Researcher: The target is a Cof subfamily protein of the HAD hydrolase superfamily, from Eubacteriales: MSEYNIKLVGLDIDGTLLNSKNQISPRNHAAIRAAIDAGCRVIPATGRPLRGVLPEFLQIPGVDYAVTANGATVVRLADREFVIKNWISRARVQQLYQATQGLWRVFDVFTGGSGYCEQRNLDAAEEWAPRNMAPYMRMSRQPVESMWDFIASQEGFEKCTMFFTSEENRQKARQIAREMGGFAIVSSEANNLEVSDEGATKGLALLELGRMLGLEKSQVMACGDSENDLAMLEAVGLGVAMGNAPLAIQQKAAAVTATNDEDGVALALEKYVLGR
The starting parent is a 94-residue minibinder: HSDEESEREKEKLIQFLKEMAEMIKEEKDANGVDEMIKLIEEIIEDLEKGDYENAEEKAQKLRDLVNKDLPDNNILIFFAMVALLFVRLLLEAQ

The two are predicted to dock like this:
């Protein structure tokens, strides 16, 4: 039997659960099923909103929660209820919008599990979307006529994403957001900033979900592969870095598993959940 | 979630698939381009008919073909996954 008493596992998706071909390997799938059959919850812990989480993971029998939007939202999948919300208030988003106006090319918001973008910016997405991603921006975002009016119509936001055509302006906007305080600020593309509430982290969301489920921190495990996973790996009871993670991340994690192309998730589940 | 929202999501997905097909046509030296384009056209027909089960099956085939025949095109590999995701979202909304 495992010497660990793990009952909740959060898995990052890209570079962790998905191999380099963007697939869940048969061995990873089988290990997730076996862990769930053994009474452990295995769930996504992702920067993606709920609408962007792969159905292949969510459709595995027994997957019942998802940590989405980097921990801004925890969703109960049976009824799509947002059981934990660490959102930025309308007033704070209005302040950020006004303070950074003139610096960004596009200011998008995420709320209720969806992303929103002004229609005129979607129509011109080739001007700002990175790496030929304009079709994806049009597909993934809901259009609004006026972002300011939309922000005023909502109570809170999972995150804001700004896109820039000037690196100087991107750094100015980053500094403004830092000076306002209370935000977590990351870049997922060379030309963007993603701004969320500072409490919206995958690690804190996993621990809060664990508490709701009657679990101790020591019973919570997570796997991740990148800089945006480091806080999660340090926060949970057992943080496991993927073999494809930067060495600095591997050195700070409690354990290291194989790469995402070598079934590292399966190996971690087999070892720490299933005692194999 | 309304019928009007589902119809708008379907129209967006059809447009996304058309744009994906244009990008695939630019892969002149790759195997399977004609088959991928034909499959996209068939997915679009299925979506227009509301046959989301067949669309989903074909979107899986498209993902597999793109992975196999365009293994170095990370954007198209991602787009094939996105197409499959949104077909599945429409199917779930039924």
């Amino acid at each position: 039997m495992s010497e660990y008493n793990i009952k909740l596992v959060g898995l990052d998706i890209d570079g962790t659960l998905l191999n380099s071909k963007n697939q869940i390997s048969p061995r990873n799938h089988a290990a997730i099923r076996a862990a769930i059959d053994a009474g452990c919850r295995v769930i996504p812990a992702t920067g993606r909103p709920l609408r962007g989480v792969l159905p292949e993971f969510l459709q595995i029998p027994g997957v019942d929660y998802a940590v989405t939007a980097n921990g801004a939202t925890v969703v109960r999948l049976a009824d799509r209820e947002f059981v934990i919300k660490n959102w930025i208030s309308r007033a704070r988003v209005q302040q950020l919008y006004q303070a950074t106006q003139g610096l960004w090319r596009v200011f998008d918001v995420f709320t209720g599990g969806s992303g929103y973008c002004e229609q005129r910016n979607l129509d011109a997405a080739e001007e700002w979307a990175p790496r030929n991603m304009a079709p994806y921006m049009r597909m993934s975002r809901q259009p609004v006529e006026s972002m300011w009016d939309f922000i005023a119509s909502q109570e809170g936001f999972e995150k804001c994403t700004m896109f820039f055509t000037s690196e100087e302006n991107r750094q100015k906007a980053r500094q403004i957001a830092r000076e306002m305080g209370g935000f977590a600020i990351v870049s997922s593309e060379a030309n963007n900033l993603e701004v969320s509430d500072e409490g919206a982290t995958k690690g804190l969301a996993l621990l809060e979900l664990g508490r709701m489920l009657g679990l101790e921190k020591s019973q919570v495990m997570a796997c991740g592969d990148s800089e945006n996973d480091l806080a999660m790996l340090e926060a949970v009871g057992l943080g496991v870095a993927m073999g494809n993670a930067p060495l600095a991340i591997q050195q700070k994690a409690a354990a290291v598993t194989a790469t995402n192309d070598e079934d590292g998730v399966a190996l971690a589940l087999e070892k720490y959940v299933l005692g194999r | 979630h309304s019928d009007e929202e589902s119809e708008r999501e379907k129209e967006k997905l059809i447009q996304f698939l058309k744009e994906m097909a244009e990008m695939i046509k630019e892969e002149k030296d790759a195997n399977g381009v004609d088959e991928m384009i034909k499959l996209i056209e068939e997915i679009i027909e299925d979506l227009e008919k509301g046959d989301y089960e067949n669309a989903e099956e074909k979107a899986q085939k498209l993902r597999d073909l793109v992975n196999k025949d365009l293994p170095d095109n990370n954007i198209l590999i991602f787009f094939a996954m996105v197409a499959l995701l949104f077909v599945r979202l429409l199917l779930e909304a039924q």
Where do the two meet?

Modeller: Mostly along the binder's helices 1 and 4. Helix 1 lies near the target's P135, Y136, R138 and M139, with E9 reaching the target's R51. Helix 4 runs from M133 and Y136 to the target's G52, P55 and R80. Nothing here is measured in a lab: the structures and the verdict on each substitution are all computed.

Researcher: Take F16L/F86Y. F16 rests against the target's P135, Y136 and M139, and F86 against R51 and M139. Which way does predicted affinity move?

Modeller: Downward, and by a lot. L16 keeps P135 and M139 but loses Y136, and Y86 keeps only M139. The smaller, non-aromatic leucine probably fills the site less well, though the pair doesn't separate the two effects.

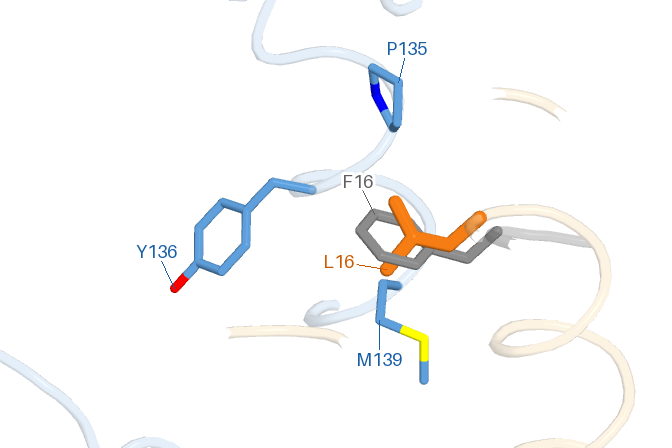
F16L on helix 1, with the old side chain in gray, the new one in orange and the target's P135, Y136 and M139 in blue. Throughout, dashed lines are the polar contacts of just the one model drawn; the text follows the consensus of the predictions, so the two can differ.

Researcher: Next, E9T/I77R on the same parent. E9 forms a salt bridge with the target's R51 and hydrogen-bonds Q142; I77 only grazes N22. How does the mutant alter recognition?

Modeller: Predicted recognition is essentially unchanged, so the parent stays. T9 still hydrogen-bonds R51, and the backbone of R77 hydrogen-bonds N22. Keeping a polar partner for R51 may offset the lost charge.

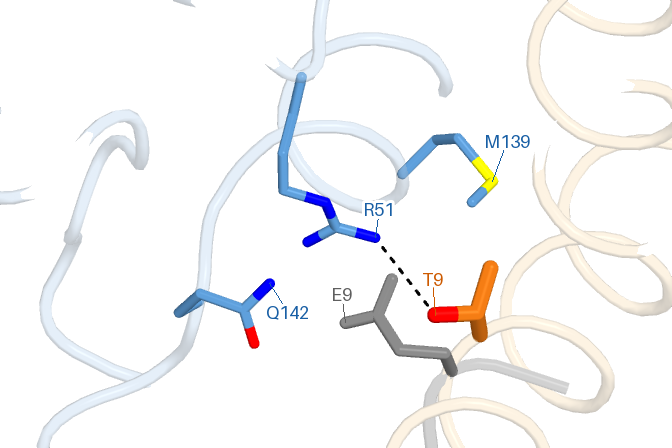
E9T beside the target's R51, M139 and Q142.

Researcher: Would E9F/R88E be a step backward? R88 lies against the target's P55 and pairs with its E56.

Modeller: Yes, a large one by prediction. F9 moves onto M139 and leaves R51 without its partner, while E88 keeps P55 but loses the salt bridge. E88 also puts a negative charge where a positive one met E56, so either substitution could be to blame.

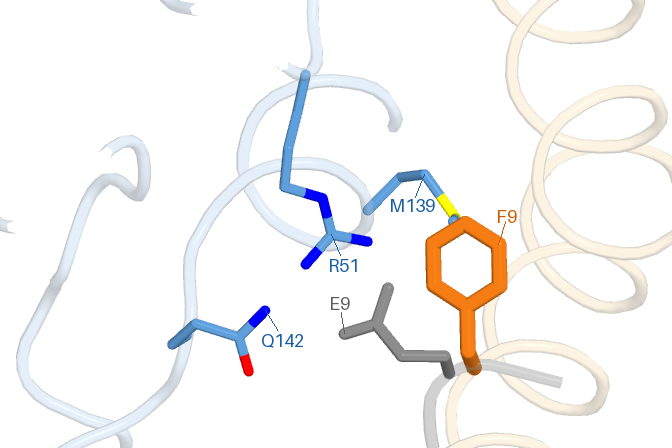
E9F beside the target's R51, M139 and Q142.

Researcher: Now F79E/E92I. F79 sits against M133, P135 and Y136, and E92 forms a salt bridge with the target's R80. Which direction for affinity?

Modeller: Sharply downward, as modelled. E79 has only marginal contact with N132 and P135. I92 finds the target's P55 and Q59 but gives up R80. A charged side chain probably suits the greasy surface under F79 poorly, though the loss at 92 may contribute.

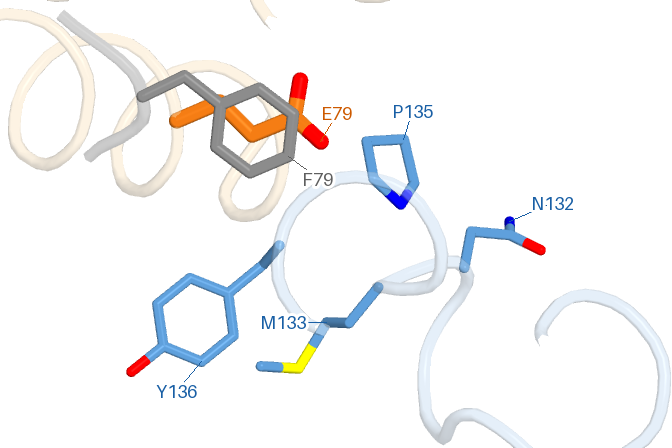
F79E beside the target's N132, M133, P135 and Y136.

Researcher: How does E19M/L89K change recognition? E19 pairs with R138 and lies on P135, despite the like charge of E126 nearby. L89 just reaches the target's R51.

Modeller: It is predicted to worsen, though less drastically. M19 gains M133 and Y136 and keeps P135, but K89 holds nothing steadily. The binder also shifts, and E9 loses both R51 and Q142. Lost charge pairing probably outweighs the added greasy contact.

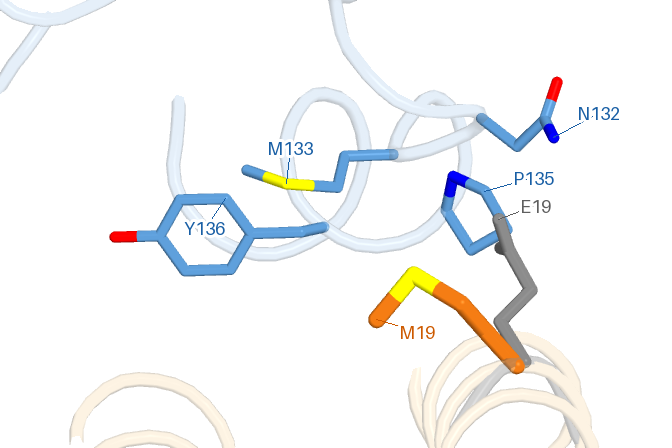
E19M beside the target's N132, M133, P135 and Y136, with the old binder laid onto the new pose.

Researcher: Would H1M/R88Q be a step backward? H1 touches nothing steadily, and R88 still has P55 and the salt bridge with the target's E56.

Modeller: No, a step forward by prediction, so this mutant becomes the parent. M1 remains free of the target, and Q88 keeps P55 without the salt bridge. The contacts don't explain the gain; they suggest only that the charge at 88 is dispensable.

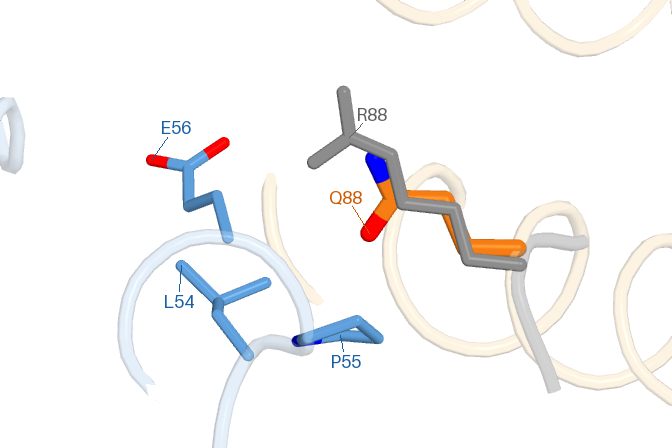
R88Q beside the target's L54, P55 and E56.

Researcher: On that new parent, K12E/F86M. K12 hydrogen-bonds the backbone of M139 and R141 and lies along M139; F86 also covers M139. Which way does affinity go?

Modeller: Far downward, according to the model, which can't place this mutant reliably, so there are no new contacts to read. Reversing the charge at 12, close to R138 and R141, would plausibly disturb the site, but F86M can't be excluded.

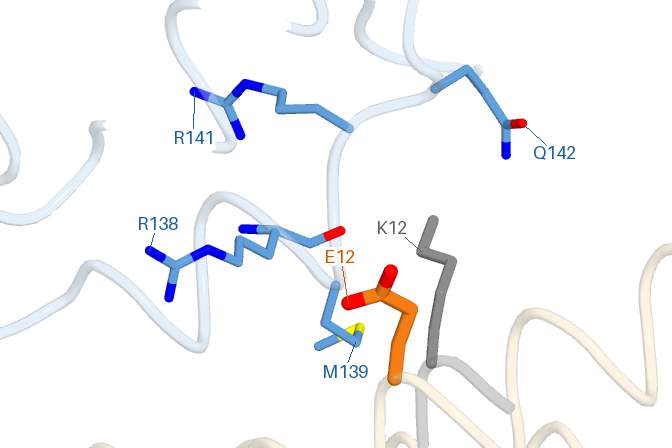
K12E beside the target's R138, M139, R141 and Q142.

Researcher: And K12H/F79V, with the same K12 contacts and F79 on M133, P135 and Y136? How does recognition change?

Modeller: It worsens greatly in the prediction. H12 still covers M139 but makes neither backbone hydrogen bond, and V79 has no lasting contact. Valine is probably too small to replace the phenylalanine, though the lost lysine bonds may matter as much.

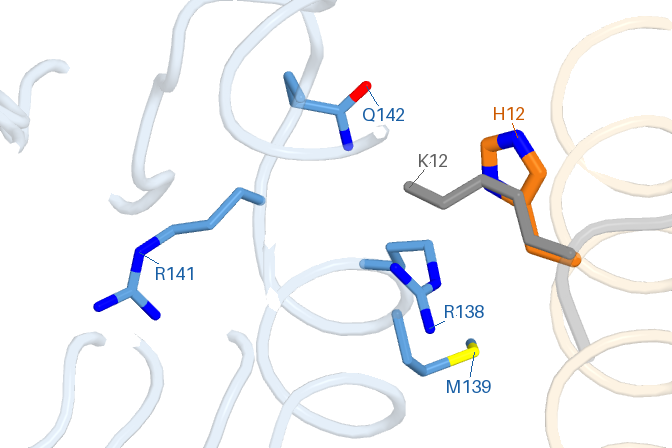
K12H beside the target's R138, M139, R141 and Q142.

Researcher: Would E9R/F78L be a step backward? E9 has its R51 and Q142 contacts, and F78 lies on M133 and Y136.

Modeller: Yes, with much weaker binding predicted. R9 now sits near the target's R51, positive facing positive, and L78 keeps M133 but loses Y136. Repulsion at 9 is a likely cause, with the smaller side chain at 78 a possible second.

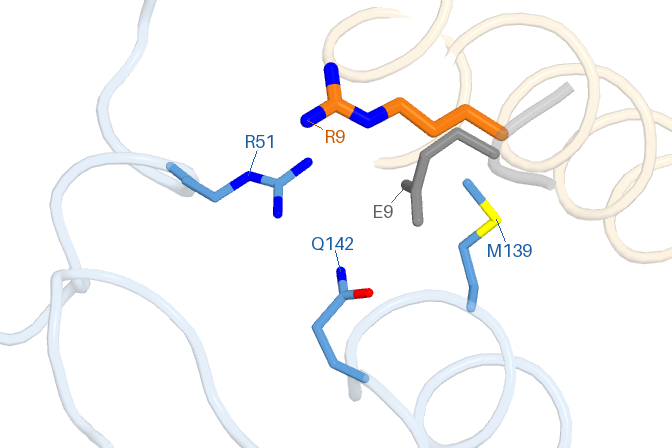
E9R beside the target's R51, M139 and Q142.

Researcher: Try E9L/F86W. E9 still holds R51 and Q142, and F86 covers M139. Which direction?

Modeller: Downward again, by a wide computed margin. L9 makes no stable contact, while W86 keeps M139 and adds S140. Leucine can't pair with R51, which probably hurts; whether the bulkier tryptophan does too is unresolved.

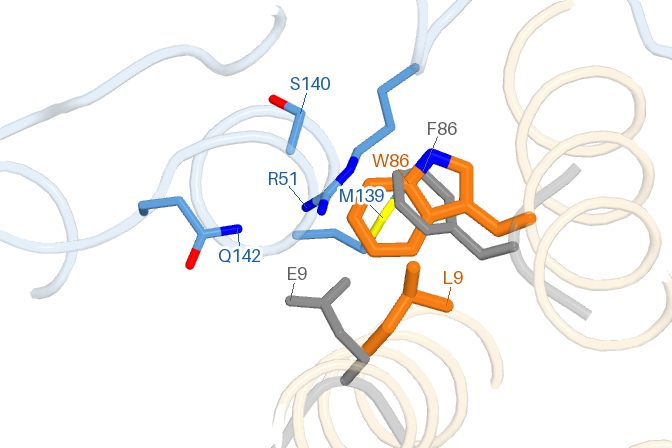
F86W and E9L beside the target's R51, M139, S140 and Q142.

Researcher: How does L13K/L85I alter recognition? L13 rests on M139, and L85 on the target's G52 and L54.

Modeller: Recognition is predicted to be much worse, again without a trustworthy pose. Lysine probably pays a cost for placing its charge against greasy M139. L85I is the gentler substitution, but its share is unknown.

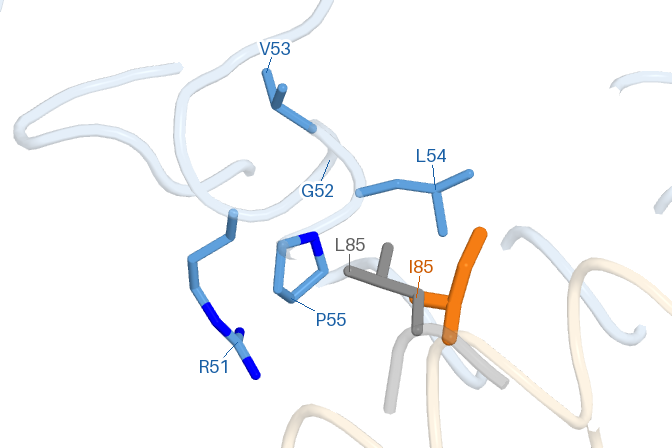
L85I beside the target's R51, G52, V53, L54 and P55, with the mutant laid onto the earlier design's pose.

Researcher: Would M81L/F86Y be a step backward? M81 lies on the target's N22, and F86 on M139.

Modeller: No, a predicted step forward, and this mutant becomes the parent. L81 and Y86 keep those contacts. Elsewhere, K12 adds a hydrogen bond to the backbone of R138, and the binder's R63 one to the backbone of N22. Those may explain the gain, but not which substitution brings it.

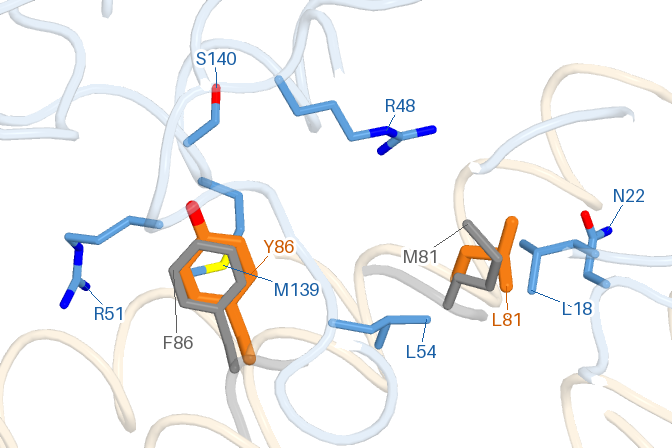
F86Y and M81L beside the target's L18, N22, R48, R51, L54, M139 and S140.

Researcher: From there, V82L/L89E. V82 touches Y136, and L89 now lies on the target's P55. Which way does affinity shift?

Modeller: Strongly downward, as predicted. L82 keeps Y136, and E89 even forms a salt bridge with R51, but P55 is lost. F16 also loses Y136, and K12 drops R138's backbone and ends up near R51. One new salt bridge apparently doesn't repay that disruption.

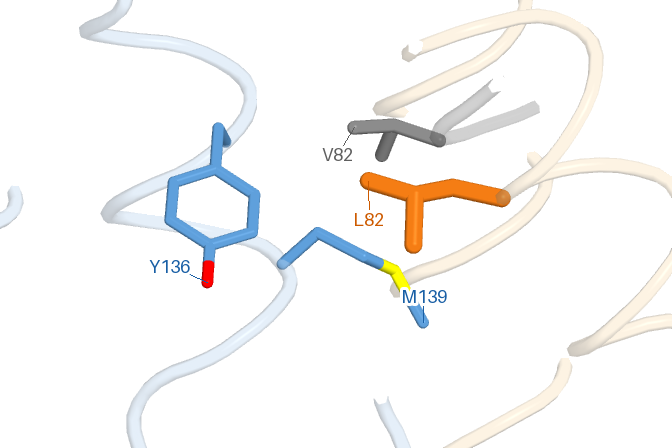
V82L beside the target's Y136 and M139.

Researcher: And L84K/E92M? L84 rests on the target's L54; E92 hydrogen-bonds Q59 and pairs with R80. How does recognition change?

Modeller: It worsens in the prediction, plainly but not drastically. K84 only skims the target's E56, and M92 only skims R80. D64 and Q88 also lose hydrogen bonds, to Q23 and the backbone of E56. Methionine can't replace the charge that E92 offers R80, a probable part of the loss.

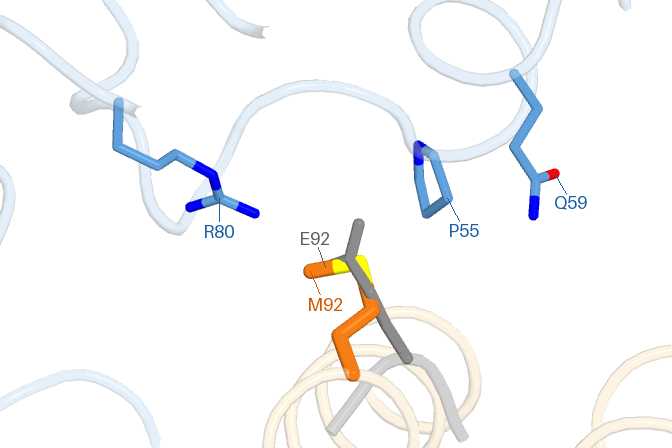
E92M beside the target's P55, Q59 and R80.

Researcher: Which design stands as the overall best?

Modeller: The parent carrying H1M/R88Q/M81L/F86Y, predicted to be far better than the start. Its sequence: MSDEESEREKEKLIQFLKEMAEMIKEEKDANGVDEMIKLIEEIIEDLEKGDYENAEEKAQKLRDLVNKDLPDNNILIFFALVALLYVQLLLEAQ

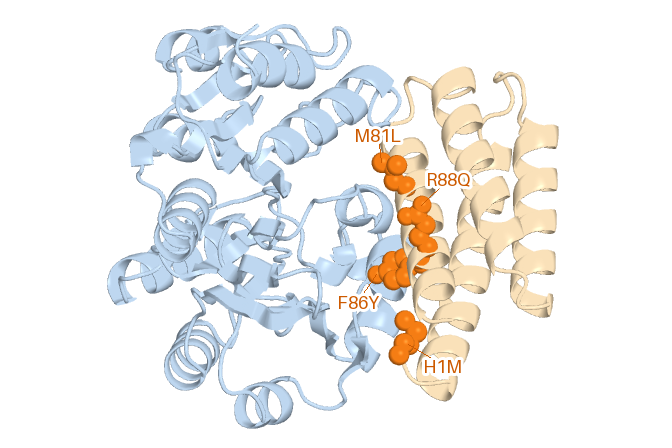
The whole final complex, with the target in pale blue, the binder in pale orange and the side chains that differ from the start as orange spheres.

Researcher: So what does this target want from a binder?

Modeller: The predictions favor a greasy, largely aromatic face against M133, P135, Y136 and M139. F16, F78 and F79 supply it, and every smaller or charged replacement there comes with a large loss, though always alongside another substitution. Position 86 accepts tyrosine in the best design.

Around that face, they favor matched polar groups: an acid, or at least a hydrogen-bonding threonine, at 9 for R51; acids at 19 for R138 and at 92 for R80; and lysine at 12 for the backbone around M139. At 88, neutral glutamine does well beside E56. Leucines at 13, 84, 85 and 89 look worth keeping.

Avoid positive charge at 9, negative charge at 12 and charge on the greasy face. Since the substitutions come in pairs, most of these lessons remain likely rather than proven.